# Reshaping a minibinder against a Bacillus YwpF-like protein

The target is a YwpF-like protein from Bacillus, and the sequence used here may represent a single domain of it.

Target sequence: MKTFKIASFLLADENEAREVEIIDGLIINQEDDKSTWLIELFVDPVHEPLFHSYEQQEELTVQVHITHRSNDPALLSVQIKAINKLEKGTSVLLEGILLQRRNEYAKQVLSELIDEGLEGKELVETFSTYLQQRKNIPSTEKP

The starting design, a 65-residue minibinder: MSLIERGLAAWEAAKREGRRAYIRDSNGNVLILPRQASDSDPREYLLKNLAGFAEDAEVDFLEEY

Backbone model:
Amino acid sequence: MKTFKIASFLLADENEAREVEIIDGLIINQEDDKSTWLIELFVDPVHEPLFHSYEQQEELTVQVHITHRSNDPALLSVQIKAINKLEKGTSVLLEGILLQRRNEYAKQVLSELIDEGLEGKELVETFSTYLQQRKNIPSTEKP
Amino acid sequence: MSLIERGLAAWEAAKREGRRAYIRDSNGNVLILPRQASDSDPREYLLKNLAGFAEDAEVDFLEEY
């Protein structure tokens, strides 16, 4: 399994991505038939209730900056698989799939809105609203 | 050796060598062994977290990139 260090971790909320400070983190390519990824986080225990609040969600959108904060974020749809107390913090395991890159995501959203029949001002405003749900997402570059 | 004992051995080796160990079975169950010490006895941690894993699960080290 191929493993990369996480520089930052963000949870998507209704209106924007929220960064959660991590002590350490790994993103792991399982290299399986379903192209699944794992995220293993070590966080301050103060953040444990936040992760418990999402534990029942089947799909949670997250962003990770791999290696350096200056890299484009990887966007994933994940589920929390485990939350475990450790001596000096909390371990969180998430499992899921890599979503499309930011540019491809924006293109797909725009295409879907056009297919729904949105045009002109309504198209622009609706498209901007969808992108605002991912507010504070850095530009994406291919790894 | 039992899965628990293989897990304990890999975890100790990982801590000593500055590496990360994992356990993955053929059913898709995965555990990444933490770098930090558990609040509980390591054996109890593995007994809890390996419940339902196949006994022939793979125990190995993560490949760093």

The site lies mostly on the target's strands. It offers nonpolar side chains, including F4, L26, I28, L38, F42 and L86, alongside the polar T3 and N84 and the acidic D24 and E40. Target loops contribute M1, Q30, E31 and E87. The binder meets this surface with two strands, its second helix and several loop residues.

All structures and binding effects described here are model predictions, not experimental findings. Each step makes one or more replacements in the binder, starting from the best design so far, and is judged against that design.

## Step 1: V30T

For this binder, V30T is predicted to hinder binding severely. V30, on the binder's second strand, rests against target L38. Threonine has nearly the same shape but trades a methyl group for a hydroxyl, and the variant cannot be placed reliably on the target. A likely reason is that a hydroxyl gives up favorable interactions with water when it sits against a leucine. Valine stays.

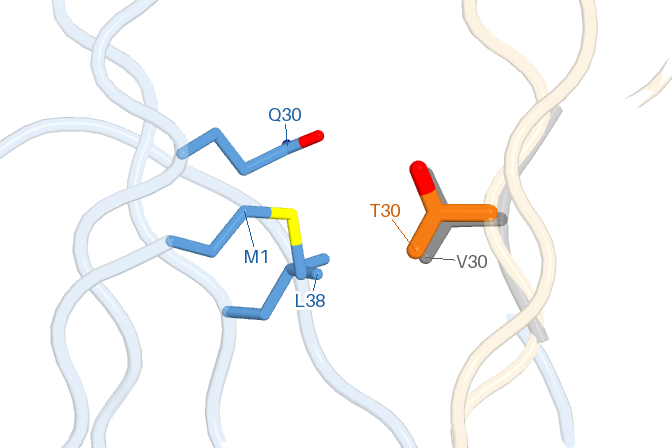
V30T, overlaid on the earlier design's pose, with the old side chain in gray, the new one in orange, and target M1, Q30 and L38 in blue. Only one of the repeated predictions is pictured each time, with dashes for its possible hydrogen bonds; the discussion ignores those that don't recur across predictions.

## Step 2: V30T and E63P

Computed for V30T with E63P: much weaker binding to the target. E63, in the binder's C-terminal loop, forms backbone-to-backbone hydrogen bonds with target M1 and T3, an arrangement that proline could disturb. No dependable complex emerges, but that is also true of V30T alone, so this pair says little about the proline itself. Neither replacement is kept.

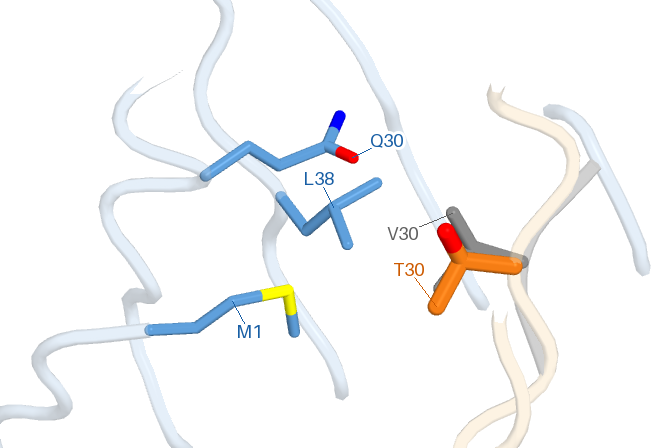
V30T near target M1, Q30 and L38, with the variant superimposed on the earlier design's pose.

## Step 3: A37W and L62F

Relative to the best design so far, A37W with L62F seems to strongly disfavor complex formation in the model. Both are binder loop positions: A37 only grazes target L86, while L62 nestles against target M1, T3 and I28. With both side chains enlarged, the binder's placement becomes uncertain. Crowding is plausible, although either aromatic group could be responsible. Both are discarded.

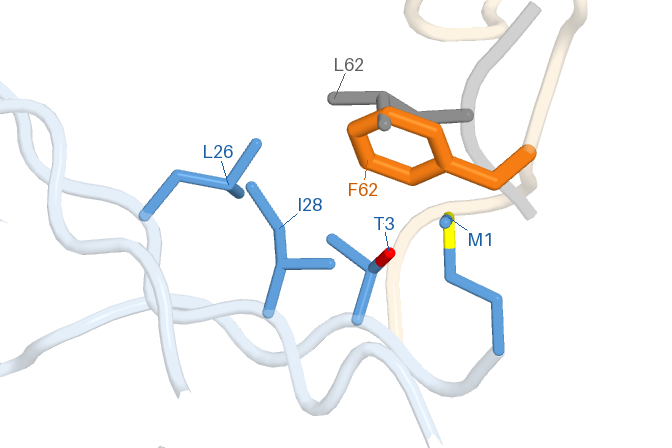
L62F beside target M1, T3, L26 and I28.

## Step 4: S38T

Swapping in S38T is expected to make the design a much stronger binder of the target. S38, in a binder loop, has no consistent contact with the target, whereas T38 lightly brushes target L86 and E87. Such faint contacts do not by themselves explain so large a gain. Threonine's branched side chain may steady the loop in a shape that suits this edge of the site. S38T is carried forward.

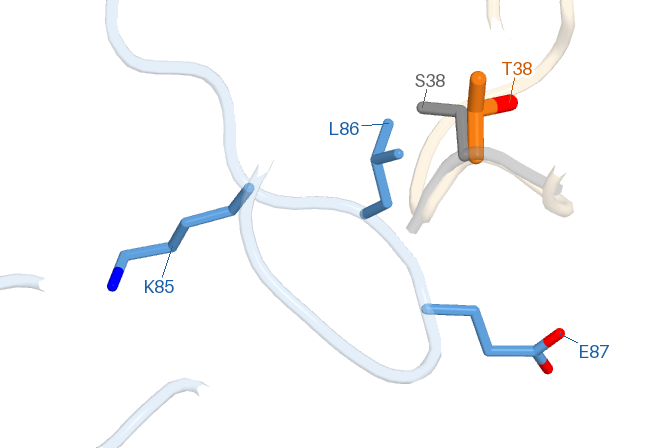
S38T beside target K85, L86 and E87.

## Step 5: E63P

For E63P alone, the predicted call is much worse. Binder P63 touches target M1, but the backbone hydrogen bonds that E63 makes with M1 and T3 are gone. Proline has no amide hydrogen to donate and restricts backbone angles, which probably spoils the pairing of the two chains.

Other contacts go too: binder R24 loses its hydrogen bond to the backbone of target Q30, binder Y45 leaves target L86, and binder L62 leaves target M1. Removing a negative charge near target E31 apparently cannot compensate, and E63 stays.

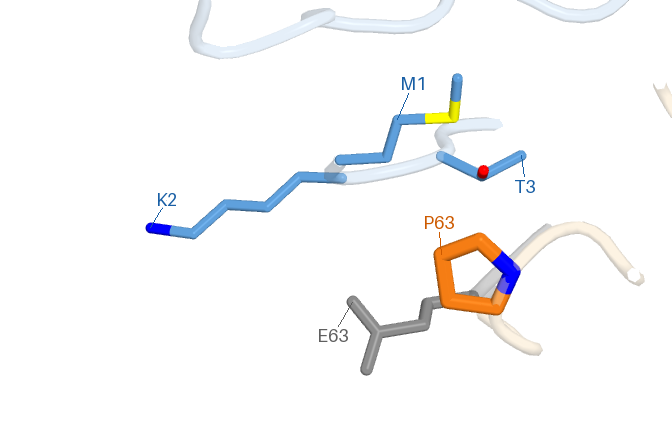
E63P alongside target M1, K2 and T3.

## Step 6: Q36F and Y65Q

For this binder, Q36F together with Y65Q helps predicted binding. Binder loop residue Q36 lies against target F42; F36 keeps that contact and also reaches target D24. At the binder's C-terminus, Q65 does what Y65 does, touching target K2 and F4 and pairing with the backbone of T3. Elsewhere, binder T38 settles onto target L86, while binder D39 loses a hydrogen bond to the backbone of target E87.

Placing an aromatic ring against F42 is an appealing explanation, but this step cannot divide the credit between the replacements. Both join S38T in the best design so far.

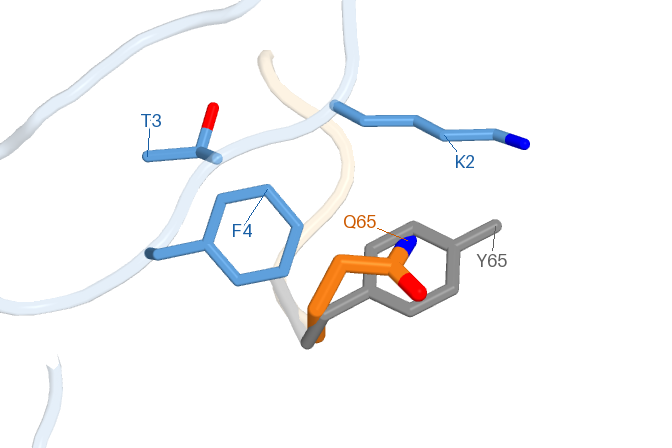
Y65Q alongside target K2, T3 and F4.

## Step 7: E63P

Computed for E63P in the updated design: far weaker binding. Again the backbone hydrogen bonds to target M1 and T3 give way to simple contact with M1. Binder R24 loses its bond to target Q30, and binder L62 and Q65 lose contact with target M1 and K2, respectively. The replacements from step 6 do not appear to make the backbone pairing dispensable, so the proline is dropped.

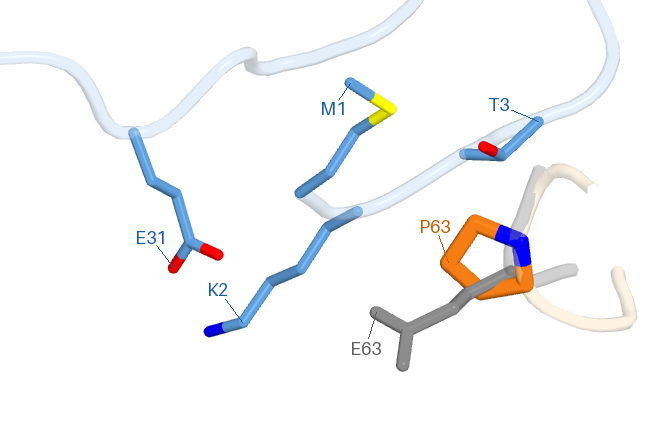
E63P with target M1, K2, T3 and E31.

## Step 8: V30T and F36Q

Compared with the best design so far, V30T with F36Q seems to strongly disfavor the modelled complex. Binder T30 still touches target L38 and adds a hydrogen bond to target Q30. Returning binder position 36 to glutamine preserves contact with target F42 but gives up D24, and binder R20 comes off target L26.

A new hydrogen bond need not be a net gain, since its partners must first shed water. Step 1 makes V30T a suspect, though the reversal at position 36 may contribute. Neither is retained.

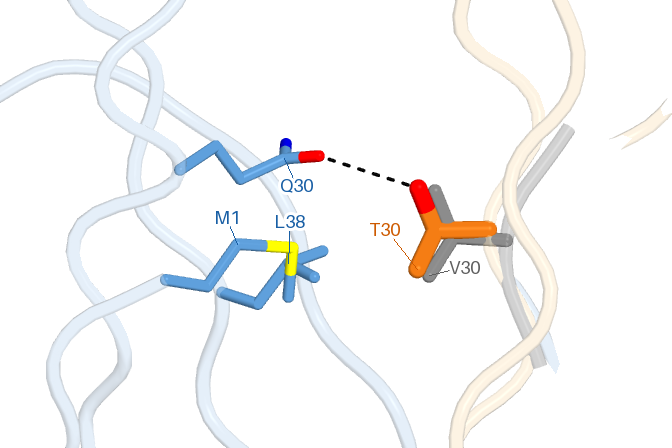
V30T with target M1, Q30 and L38.

## Step 9: Y45F

Swapping in Y45F is predicted to leave a much weaker binder. Y45, on the binder's second helix, lies across target N84 and L86, whereas F45 touches only N84. The two residues differ by just a hydroxyl. No hydrogen bond to the target is evident for that group, so it may instead supply reach toward L86 or help orient the ring. Tyrosine stays.

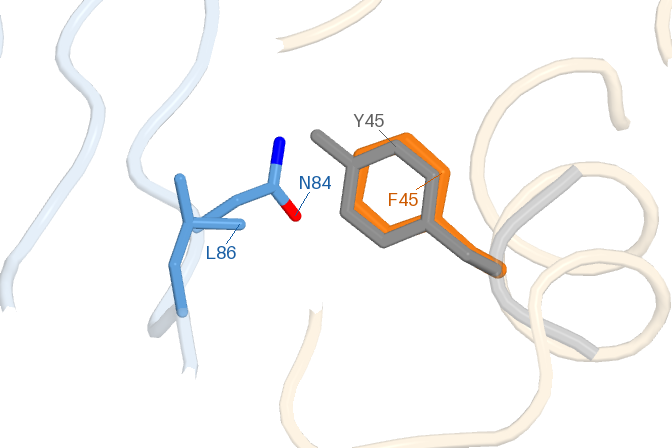
Y45F beside target N84 and L86.

## Step 10: R24L and F36D

For R24L with F36D, the computed verdict is far worse. R24, on the binder's first strand, leans on target M1 and hydrogen-bonds to the backbone of target Q30, a bond that leucine's side chain cannot make. F36D removes the ring next to target F42 and would put a negative charge near target D24. The variant has no trustworthy bound arrangement, and either change could be the cause. Both are set aside.

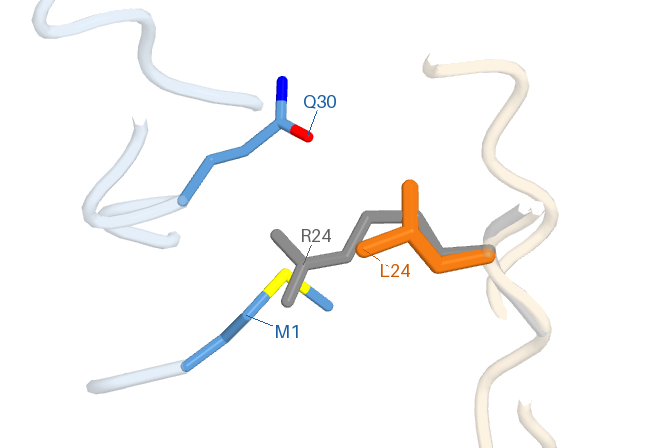
R24L near target M1 and Q30, with the variant overlaid on the earlier design's pose.

## Step 11: E63D and E64R

For this binder, E63D with E64R greatly hinders predicted binding. Binder D63 keeps the backbone pairing with target M1, touches M1 and K2, and remains near the like-charged E31. It still hydrogen-bonds to target T3, but no longer backbone to backbone. Binder E64 only skims T3, and R64 finds no lasting partner.

The clearest loss is next door, where binder Q65 gives up target K2, F4 and its backbone bond to T3. The pair probably pulls the tail out of alignment, with neither replacement singled out. The design is unchanged.

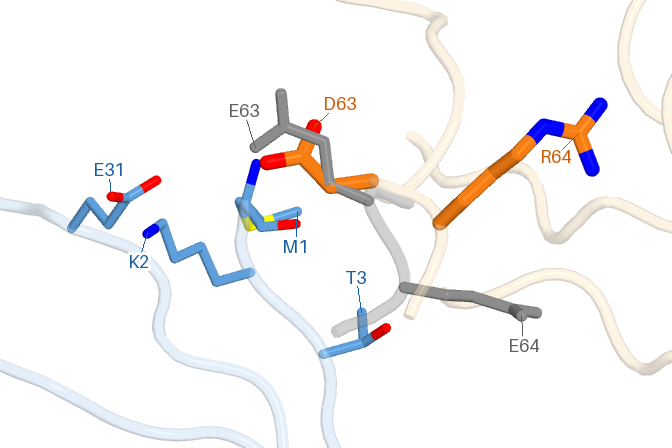
E63D and E64R with target M1, K2, T3 and E31.

## Step 12: L62F

Computed for L62F alone: much weaker binding to the target. Binder L62 fits among target M1, T3 and I28, but with phenylalanine the model finds no convincing way to seat the binder. Both residues are hydrophobic, so the likely problem is the size and flat shape of the ring. This replacement could account for step 3 without help from A37W, whose own effect remains unknown. Leucine stays.

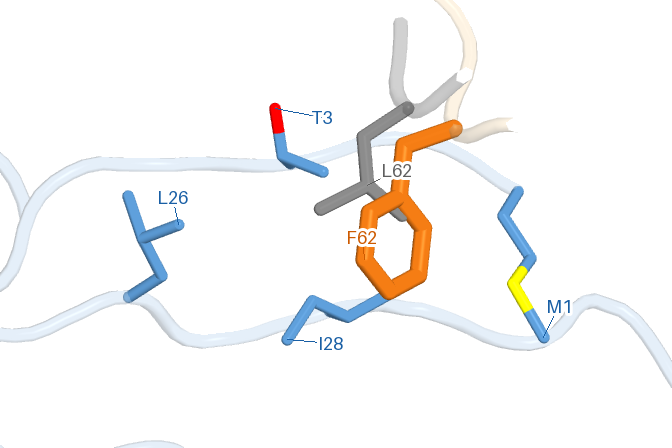
L62F among target M1, T3, L26 and I28.

## Step 13: I4V and E63P

Relative to the best design so far, I4V with E63P is predicted to disfavor complex formation sharply. Position 4, on the binder's first helix, makes no regular target contact as either residue. P63 again touches target M1 without the backbone bonds to M1 and T3. Binder R24 loses its bond to target Q30, and binder L62 loses target M1 and T3, although binder D39 regains its bond to target E87. The resemblance to steps 5 and 7 points to the proline. Neither replacement is kept.

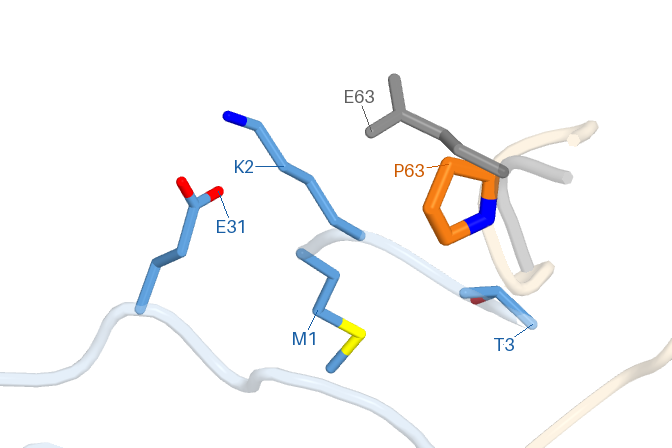
E63P near target M1, K2, T3 and E31.

## Step 14: R35H

Swapping in R35H is expected to leave a weaker binder. Binder loop residue R35 forms a salt bridge with target D24. H35 still touches D24 and hydrogen-bonds to it, and binder D39 recovers its bond to the backbone of target E87. Histidine is shorter and mostly uncharged at neutral pH, so it probably replaces only part of arginine's attraction. R35 stays.

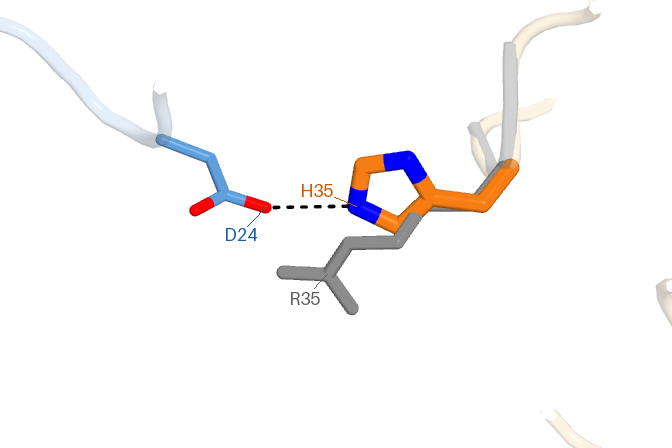
R35H beside target D24.

## Step 15: R20V

For R20V, the predicted call is much worse. R20, in a binder loop, both lies against target L26 and forms a salt bridge with target E40. Valine is nonpolar and has neither the reach nor the charge for this combined job. That may explain why the variant's position on the target cannot be established. Arginine is retained.

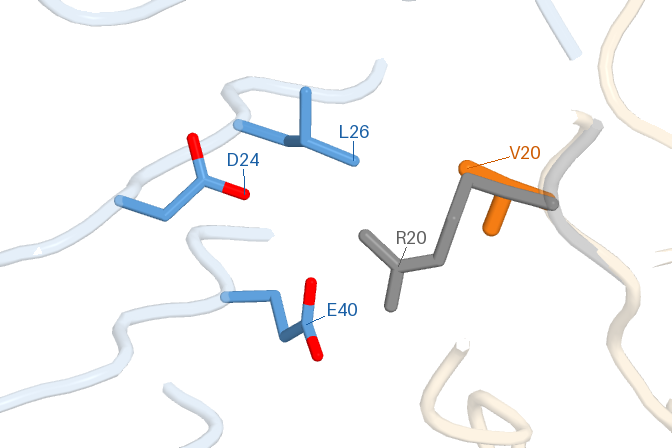
R20V near target D24, L26 and E40, with the variant superimposed on the earlier design's pose.

## Step 16: I4V and Y45F

For this binder, I4V with Y45F hinders computed binding. Binder position 4 still has no stable target contact, and F45 again keeps target N84 but loses L86. Binder D39 gains a hydrogen bond to the backbone of target E87, and binder E63 gains a backbone hydrogen bond to target T3. These may make the setback milder than in step 9, but the contacts do not show how I4V would bring them about. Neither replacement is adopted.

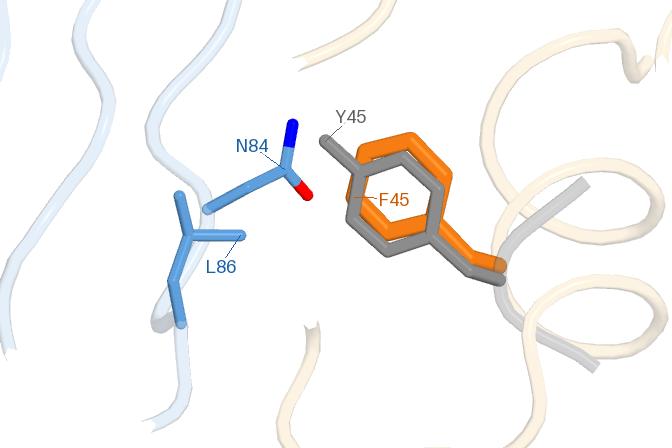
Y45F with target N84 and L86.

## What this target wants from a binder

The best design overall comes from step 6. It carries S38T, Q36F and Y65Q, has a confidently modelled interface, and is predicted to bind far better than the starting design.

Final sequence: MSLIERGLAAWEAAKREGRRAYIRDSNGNVLILPRFATDSDPREYLLKNLAGFAEDAEVDFLEEQ

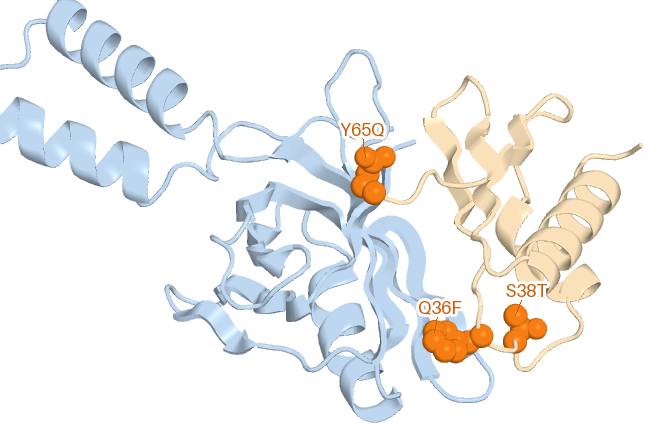
The whole final complex, with the target in pale blue, the binder in pale orange, and the side chains changed by Q36F, S38T and Y65Q as orange spheres.

The predictions favor aliphatic side chains that fit the target's nonpolar surface: binder V30 against target L38, and binder L62 against target M1, T3 and I28. They also favor long, positive side chains opposite two of the target's acidic residues, with binder R20 meeting E40 and binder R35 meeting D24. Binder Y22, R24, I32, P34 and N49 make contacts too, but none is tested alone.

Near target L86, the predictions prefer threonine to serine at binder position 38, and tyrosine to phenylalanine at 45. Binder F36, against target F42, and Q65, against target K2 and F4, are favored as a pair. The binder's tail fares best when the backbone of positions 63 and 65 can pair with the target's N-terminal stretch.

The changes to avoid, according to the predictions, are proline at binder position 63, the E63D and E64R combination, polar threonine at 30, bulky phenylalanine at 62, loss of the hydroxyl at 45, loss of arginine at 20 or 35, and R24L together with F36D.